# Residue Replacements in a Nanobody Against an Exported Protein from *Alcaligenes*

The target was an exported protein from *Alcaligenes*, possibly a single domain of it. The binder was a nanobody of 124 residues, and both chains are numbered sequentially.

Target sequence: MGGALVPMAQAQYVGPSSQKTFTNVEQVTKNAKDDDPVALRGKLVRKVSNETYVFADETGEIQVEIDDKIFPKEPVDANTTVEIVGEMDKAIVGTSEVDVKAITIVR

Starting nanobody: QVQLQESGGGLVQTGGSLRLSCKASGRTSRVYAMAWSRQAPGKQREFVASISVIFGTAYYSGSVKGRFTVSRDNAKETVYLQMNDLKPEDSAVYYCAAAVGGSDVESLDVYDYWGRGTQVTVSS

The predicted pose of the binder on its target:
């Protein structure tokens, strides 16, 4: 038996946590900083330019960049539900975007 | 950088069930999808099932849909394959896989890391 130990103050980590992934457009728009991880489920509602799309979920719209090399080979239209994973790219000038690393069609 | 260890394989009779497990370790924070594939002797490796890590969306090959269920315990970084109503055609080495990029989680080409496999044998 260990003797009766005086309770000791537990060390607490009180600094920022980098474990949170933002999971809707509103959270990303309000809270995500450059390079923060993002995971979103919604639709690519229109194409803006080469490799740039507008993504929408129930909470809003945000521009996303999706490299042609990872874009789904199956047809994707404005009614197709997708899941995207990537990182926030905060722009100093111009439009901030999600830099998409992976995209999957939801069936 | 990601290591995958399958377990749960074995010998079962036609109509039986098995549950496979795949434990992921290493740099798993980038993994967005995990999958099961299988390879029978003399055949090409084929897709069985996959699951997205964040949202839990599951995908199945036509040959196993309705009989197999893929699931994930994110806290344990473990993916499961519940295999019910097993047939002799399901006999194969089953491989776990993990993807950190790409788009088609039903294509084996997007998976960057692979386990060593576990044998499933279904006797007639």
């Amino acid at each position: 038996m260990g003797g009766a130990l005086v309770p000791m103050a537990q060390a607490q980590y009180v600094g920022p946590s980098s474990q949170k992934t933002f999971t809707n457009v509103e959270q990303v728009t309000k809270n995500a900083k450059d390079d923060d991880p993002v995971a979103l489920r919604g639709k690519l509602v229109r194409k803006v330019s080469n490799e740039t799309y507008v993504f929408a979920d129930e909470t809003g719209e945000i521009q996303v960049e999706i490299d042609d090399k990872i874009f789904p080979k199956e047809p994707v239209d404005a009614n197709t539900t997708v899941e995207i994973v990537g990182e926030m790219d905060k722009a100093i000038v111009g439009t901030s975007e999600v830099d998409v690393k992976a995209i999957t069609i939801v069936r | 950088q990601v290591q995958l260890q399958e377990s749960g394989g074995g010998l079962v009779q036609t109509g039986g069930s098995l549950r496979l497990s795949c434990k992921a370790s290493g740099r798993t924070s980038r993994v967005y999808a995990m999958a099961w594939s299988r390879q029978a002797p003399g055949k090409q490796r084929e897709f069985v099932a996959s699951i997205s890590v964040i949202f839990g969306t599951a995908y199945y090959s036509g040959s196993v849909k309705g009989r197999f269920t893929v699931s994930r315990d994110n806290a344990k970084e473990t993916v499961y394959l519940q295999m019910n109503d097993l047939k002799p055609e399901d006999s194969a080495v089953y491989y776990c896989a993990a993807a950190v990029g790409g788009s088609d989680v039903e294509s084996l080409d997007v998976y960057d890391y692979w386990g060593r496999g576990t044998q499933v044998t279904v006797s007639s």

Every structure and every binding outcome described here was computed from modeled complexes; none was measured.

In the starting model, all three binding loops of the nanobody reached the target. Tyr32 in CDR1 packed on the target's Ala102. In CDR2, Phe55 covered Ala39, Leu40, Arg41 and Glu83 of the target, and Ile54 also rested on Ala39. Ser52 and Thr57 hydrogen-bonded to Glu83, Thr57 also to Arg41, and Tyr59 reached the backbone of Ile105 while packing on Thr104. In CDR3, Gly102 paired backbone to backbone with the target's Ile103, Ser103 hydrogen-bonded to the backbone of Ile70, Val105 packed on Thr104, and Glu106 formed a salt bridge with Arg107. The starting design was the first running best.

## 1. Tyr59Phe with Ser103Met

This variant combined Tyr59Phe in CDR2 with Ser103Met in CDR3, and was predicted to be strongly deleterious, so the starting design was kept. Tyr59 and Ser103 had each hydrogen-bonded through the side chain to target backbone, at Ile105 and Ile70 respectively. Neither new side chain can form such a bond, which may have contributed. The model settled on no reliable placement, however, and the two effects could not be separated.

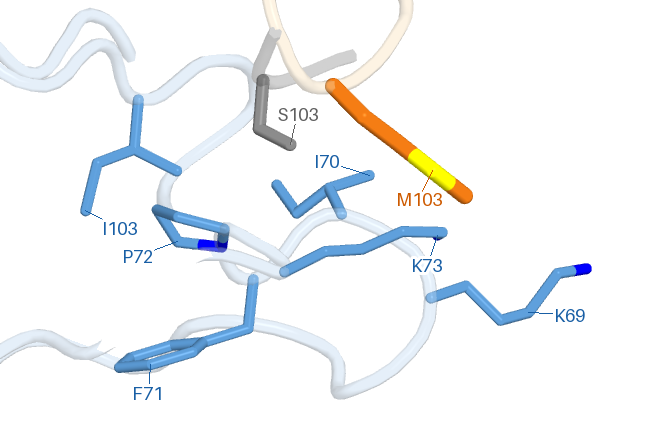
Ser103Met laid onto the earlier pose, with the old side chain in gray, the new one in orange and target residues, including Ile70, Pro72 and Ile103, in blue. These views use one predicted model apiece and draw its polar contacts as dashes; the text follows the consensus of the predictions, so the two can differ.

## 2. Ser103Ile

Ser103Ile, tested alone, was computed to be highly unfavorable, and the running best did not change. Ser103 had combined its hydrogen bond to the backbone of the target's Ile70 with packing on Pro72 and Ile103. Isoleucine is larger and has no hydroxyl, so loss of the polar contact is a likely reason, although the variant's own pose was too uncertain to confirm it.

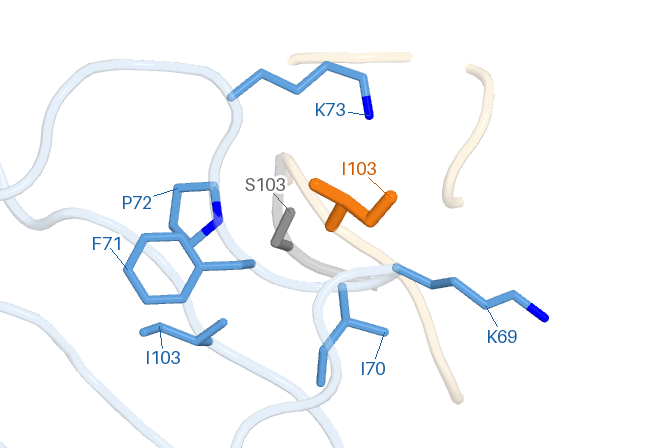
Ser103Ile laid onto the earlier pose, near target residues Ile70, Pro72 and Ile103.

## 3. Ser52Gly with Gly101Ala

Ser52Gly in CDR2 and Gly101Ala in CDR3 were introduced together. The pair was favored by the calculation, and the variant became the running best. Ser52 had hydrogen-bonded to the target's Glu83, whereas Gly52 made no lasting contact. Ala101 lay only at the margin of the target's Lys101 and Ala102, and the neighboring Gly102 gained a backbone pairing with Lys101. That gain may have outweighed the lost hydrogen bond, but the contribution of each replacement remained unknown.

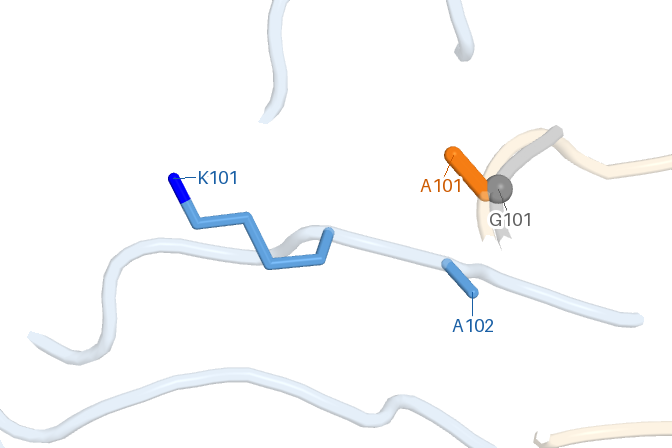
Gly101Ala, with the old binder laid onto the new pose, beside target residues Lys101 and Ala102.

## 4. Tyr59Trp

The replacement Tyr59Trp was predicted to weaken binding, by a plain but not extreme margin, and was not carried forward. On paper the contacts survived: both side chains packed on the target's Thr104 and hydrogen-bonded to the backbone of Ile105. The binder's pose shifted, however. The greater bulk of tryptophan may have forced that adjustment, though the contacts alone did not account for the loss.

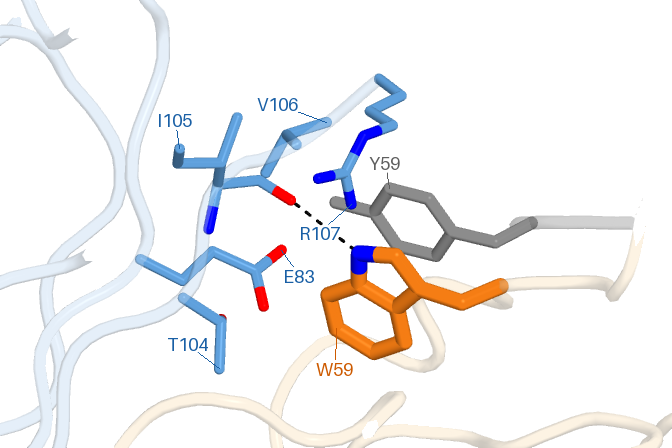
Tyr59Trp, near target residues Thr104, Ile105 and Arg107.

## 5. Gly102Asp

With Gly102Asp, the variant was far less likely to bind, by the model, and the running best stood. Gly102 had paired through its backbone with the target's Lys101 and Ile103. Aspartate could in principle have attracted the positively charged Lys101, yet no dependable pose emerged. A plausible reading is that this close backbone pairing left little room for a side chain.

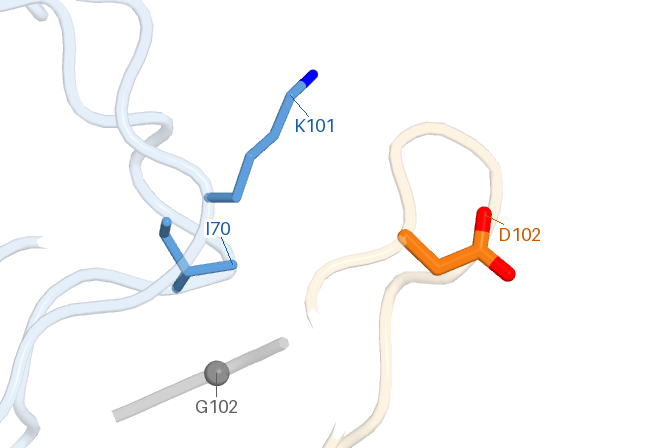
Gly102Asp laid onto the earlier pose, near target residues Ile70 and Lys101.

## 6. Asp109Gly

Asp109Gly, late in CDR3, was predicted to be neutral, and the running best was retained. Neither Asp109 nor Gly109 held a stable contact with the target, which fits the absence of a clear effect. Elsewhere in the model, the binder's Arg30 formed a salt bridge with the target's Glu87, and Ile54 packed on Thr21, but these additions brought no discernible gain.

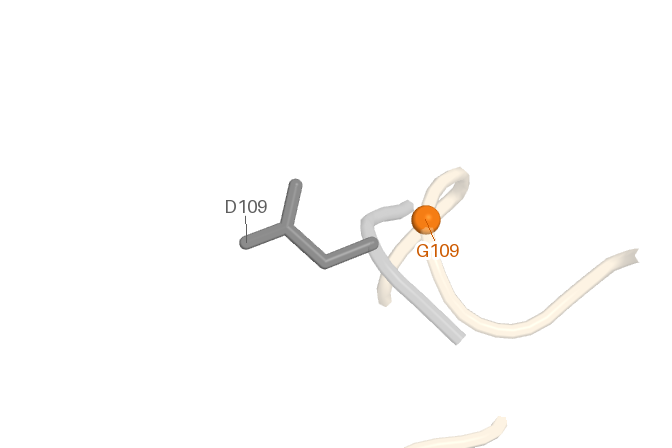
Asp109Gly, with no target residue close enough to be drawn.

## 7. Arg27Asn with Phe55Ala

This variant paired Arg27Asn in CDR1 with Phe55Ala in CDR2. It was computed to be highly unfavorable and was set aside. Arg27 had made no stable contact, while Phe55 had spread over the target's Ala39, Leu40, Arg41 and Glu83. Removing that large aromatic surface is the likelier cause, but the replacements were not tested separately and the modeled pose was unreliable.

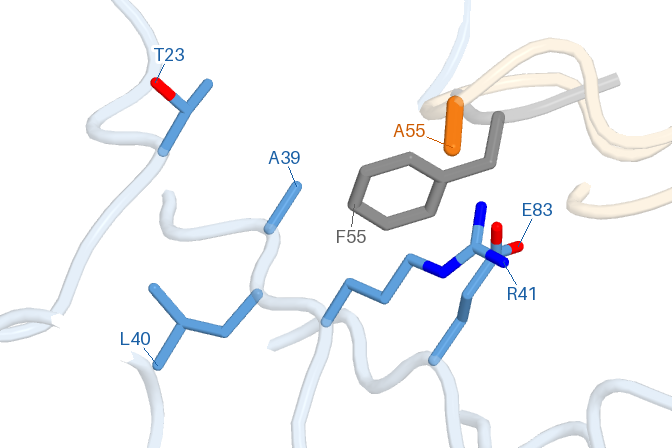
Phe55Ala, near target residues Ala39, Leu40, Arg41 and Glu83.

## 8. Gly52Thr

Gly52Thr was predicted to strengthen binding by a large margin, and it became part of the running best. Where Gly52 had offered the target nothing lasting, Thr52 both hydrogen-bonded to Glu83 and packed against it. A small side chain with a hydroxyl and a methyl group could plausibly supply both contacts. A salt bridge between the binder's Arg30 and the target's Glu87 also appeared.

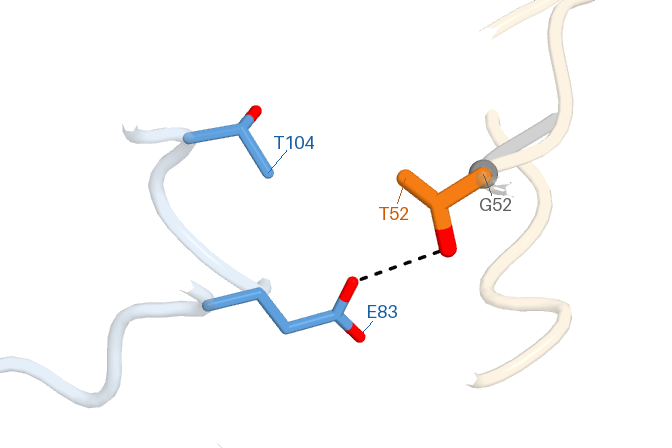
Gly52Thr, near target residues Glu83 and Thr104.

## 9. Ile54Glu

The calculation found Ile54Glu essentially neutral, so the running best kept Ile54. In CDR2, Ile54 had packed on the target's Thr21 and Ala39; Glu54 retained Ala39 and exchanged Thr21 for Thr23. The similar extent of packing may explain why a change from a greasy to a charged side chain made so little difference, and it suggests that this position tolerated polarity.

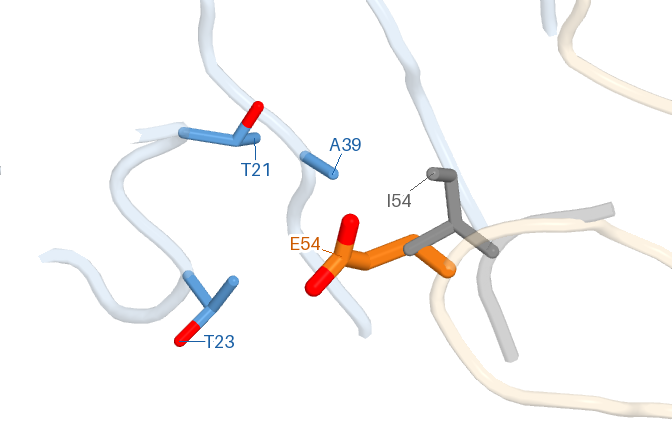
Ile54Glu, near target residues Thr21, Thr23 and Ala39.

## 10. Ser103Leu

Ser103Leu was strongly disfavored by the calculation, leaving the running best in place. This time a pose was available for comparison. Leu103 packed on the target's Ile70 but lost the hydrogen bond to that residue's backbone, together with the packing on Pro72 and Ile103. The backbone pairing between the binder's Gly102 and Ile103 vanished as well. As with isoleucine, a larger side chain without a hydroxyl appeared a poor substitute for serine.

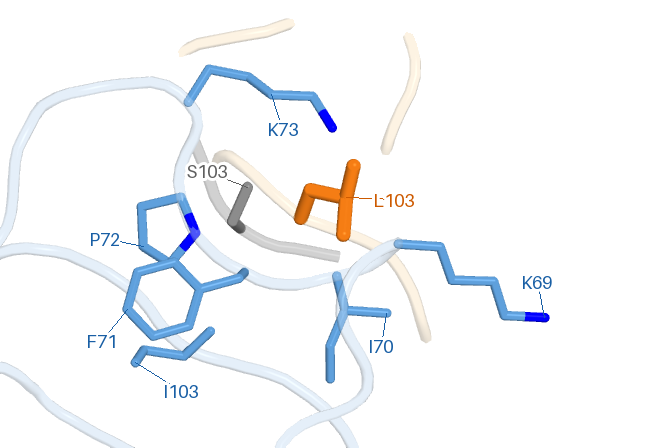
Ser103Leu, near target residues Ile70, Pro72 and Ile103.

## 11. Gly102Phe

Gly102Phe was predicted to be severely deleterious and was not adopted. Phe102 packed on the target's Thr104, but the backbone pairing of Gly102 with Ile103 was gone. So were Tyr32's packing on Ala102 and Ser103's contacts with Ile70 and Pro72. The bulky ring probably displaced its surroundings, in keeping with the result for aspartate at the same position.

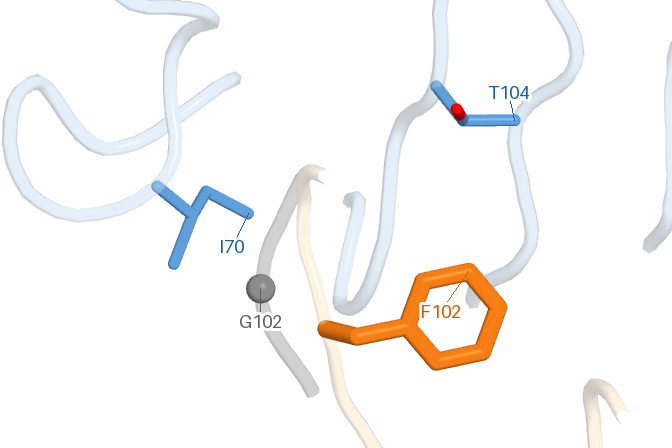
Gly102Phe, near target residues Ile70 and Thr104.

## 12. Phe55Ile with Ala101Trp

Phe55Ile in CDR2 was joined by Ala101Trp in CDR3, and the combination was much less likely to bind, by the model. The running best kept both original residues. Phe55 had covered four target residues, Ala39, Leu40, Arg41 and Glu83, whereas Ala101 had only grazed Lys101 and Ala102. Isoleucine offers less surface than phenylalanine, and tryptophan is far bulkier than alanine; either change could have done the harm. No trustworthy pose was available to decide between them.

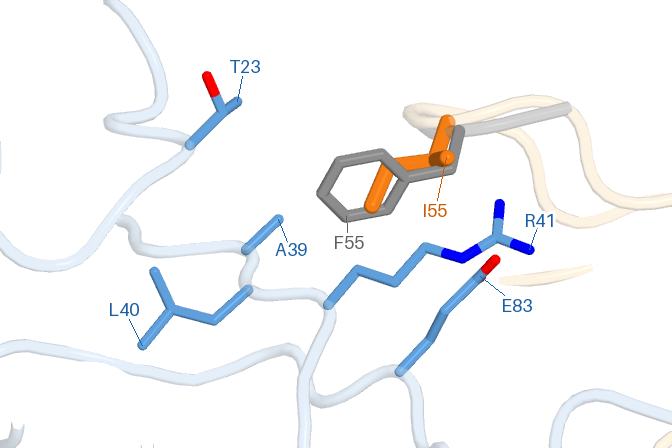
Phe55Ile laid onto the earlier pose, near target residues Ala39, Leu40, Arg41 and Glu83.

## 13. Val105Gly

Val105Gly was computed to be strongly unfavorable, and Val105 stayed in the running best. Val105 had packed on the target's Thr104, while Gly105 held no stable contact. The damage extended to its neighbors in CDR3: Ser103 lost its hydrogen bond to the backbone of Ile70 and its packing on Ile103, and Glu106 lost its salt bridge with Arg107. Removing the nonpolar side chain probably loosened this part of the interface.

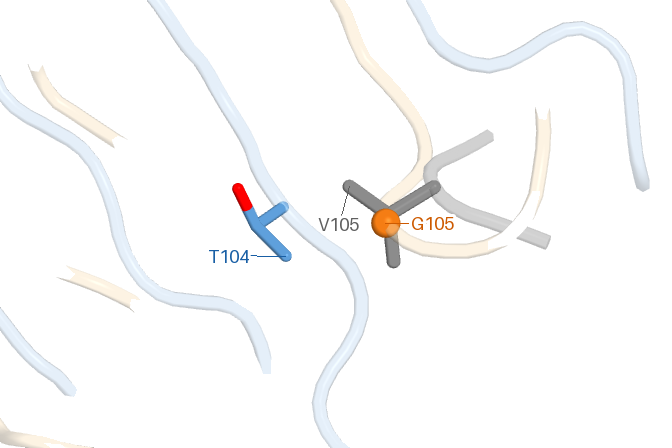
Val105Gly, near target residue Thr104.

## 14. Thr52Ser

Thr52Ser was predicted to weaken binding greatly, and the running best retained threonine. Ser52 preserved the hydrogen bond to the target's Glu83 but not the packing against it. The two side chains differ by one methyl group, so the lost packing is the natural explanation, though the size of the effect was surprising for so small a change.

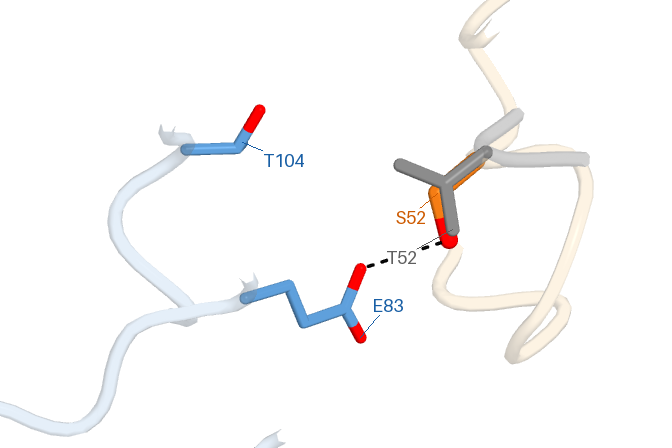
Thr52Ser, near target residues Glu83 and Thr104.

## 15. Arg30Glu

Reversing a charge in CDR1, Arg30Glu was predicted to be neutral, and the running best was left unaltered. Arg30 had formed a salt bridge with the target's Glu87. Glu30 could not, but its backbone hydrogen-bonded to the target's Lys101 instead. This new contact may have compensated, or the salt bridge may have contributed little from the outset.

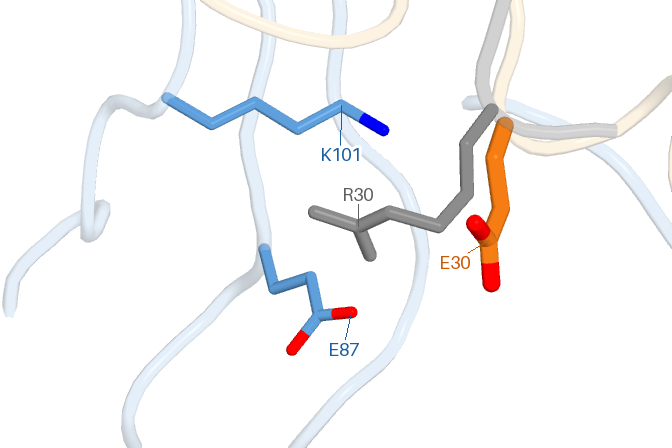
Arg30Glu, near target residues Glu87 and Lys101.

## 16. Ile54Leu with Ser103Ala

Ile54Leu and Ser103Ala were tested together and were predicted to be strongly deleterious; neither was carried forward. Leu54 kept its packing on the target's Ala39 but lost Thr21. Ala103 still packed on Pro72 and Ile103, and its backbone hydrogen-bonded to Thr104, but the side-chain bond to the backbone of Ile70 was gone. The missing hydroxyl is a reasonable suspect, given the other replacements at 103. The variant also lost the salt bridge between Arg30 and Glu87 and brought the binder's Asp104 near the like-charged Glu74, so the cause stayed open.

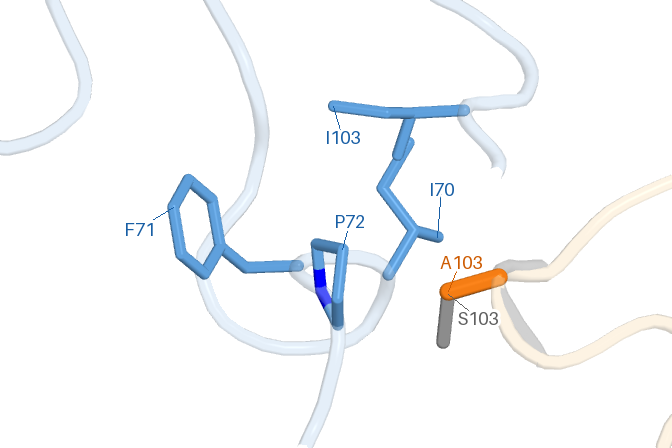
Ser103Ala, with the old binder laid onto the new pose, near target residues Ile70, Pro72 and Ile103.

## 17. Tyr59Gly with Asp104Leu

Tyr59Gly in CDR2 and Asp104Leu in CDR3 formed the next variant, which was heavily disfavored by the calculation. The running best was again retained. Gly59 lost Tyr59's hydrogen bond to the backbone of the target's Ile105 and made no stable contact of its own. Leu104 gained only marginal contact with Glu74, Ile103 and Arg107. The loss of the tyrosine side chain probably mattered, but the variant did not isolate it.

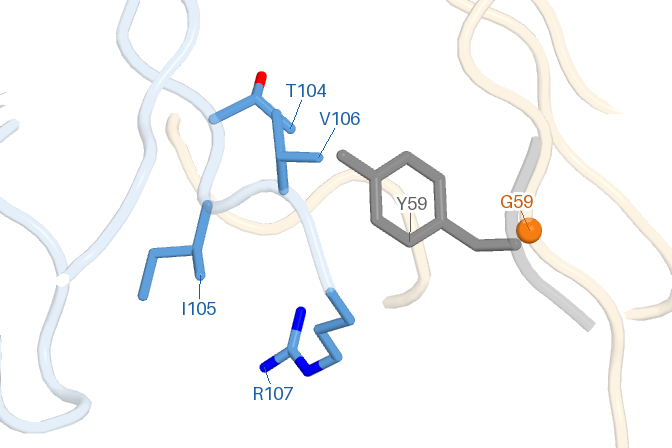
Tyr59Gly, near target residues Thr104, Ile105 and Arg107.

## 18. Tyr32Phe

Tyr32Phe, in CDR1, was predicted to be beneficial, by a plain margin, and became the running best. Tyr32 had packed on the target's Val85 and Ala102; Phe32 kept both and added Thr104. The tyrosine hydroxyl had no recorded hydrogen bond to the target, so a less polar ring may have suited this surface better. The salt bridge between Arg30 and Glu87 disappeared without preventing the gain.

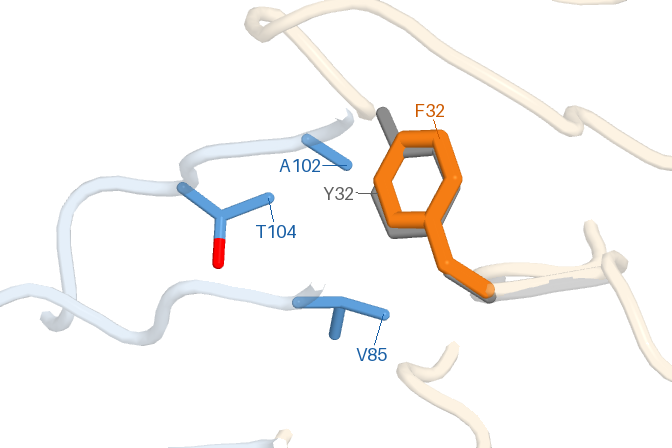
Tyr32Phe, near target residues Val85, Ala102 and Thr104.

## The final design

The last running best was also the best design overall. It differed from the starting nanobody by Tyr32Phe, Ser52Thr and Gly101Ala, and was predicted to bind far better, with a confidently modeled interface.

Final nanobody: QVQLQESGGGLVQTGGSLRLSCKASGRTSRVFAMAWSRQAPGKQREFVASITVIFGTAYYSGSVKGRFTVSRDNAKETVYLQMNDLKPEDSAVYYCAAAVAGSDVESLDVYDYWGRGTQVTVSS

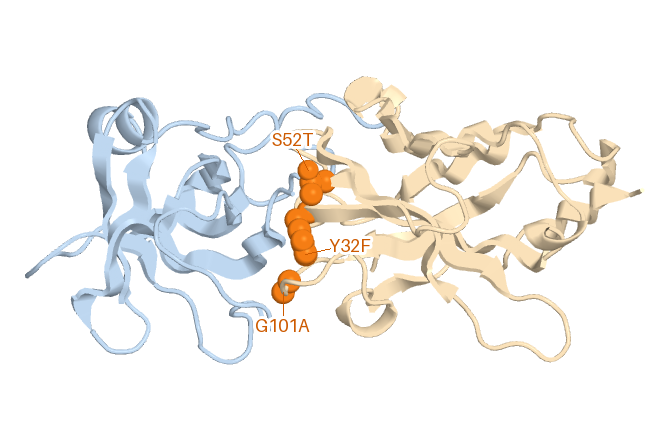
The whole final complex, with the target in pale blue, the binder in pale orange and the side chains that differ from the start as orange spheres.

## What this target wanted from a binder

The predictions favored a compact CDR3 set closely against the target's backbone. Position 102 called for glycine, since both aspartate and phenylalanine were strongly disfavored. Position 103 called for serine, whose hydroxyl reached the backbone of the target's Ile70: isoleucine and leucine each failed alone, while methionine and alanine failed only in combinations. Val105 supplied nonpolar packing on Thr104 that glycine could not replace. Glu106 paired with Arg107 but was never itself varied.

In CDR2, position 52 favored threonine, which could both hydrogen-bond to and pack on Glu83; glycine and serine were each much poorer. Position 59 favored tyrosine over tryptophan, while phenylalanine and glycine were tested only alongside other changes. Phe55 appeared to need its broad aromatic surface, though that evidence too came only from paired replacements. In CDR1, position 32 favored phenylalanine against Val85, Ala102 and Thr104.

Other positions were more permissive. Glutamate was tolerated at 54 and at 30, and glycine at 109. Alanine at 101 entered with a favorable pair, so its own value remained uncertain. For a new binder, the predictions favored keeping the small, polar and aromatic side chains where they already matched the target, and avoiding added bulk at 102 and 103 or lost side chains at 105.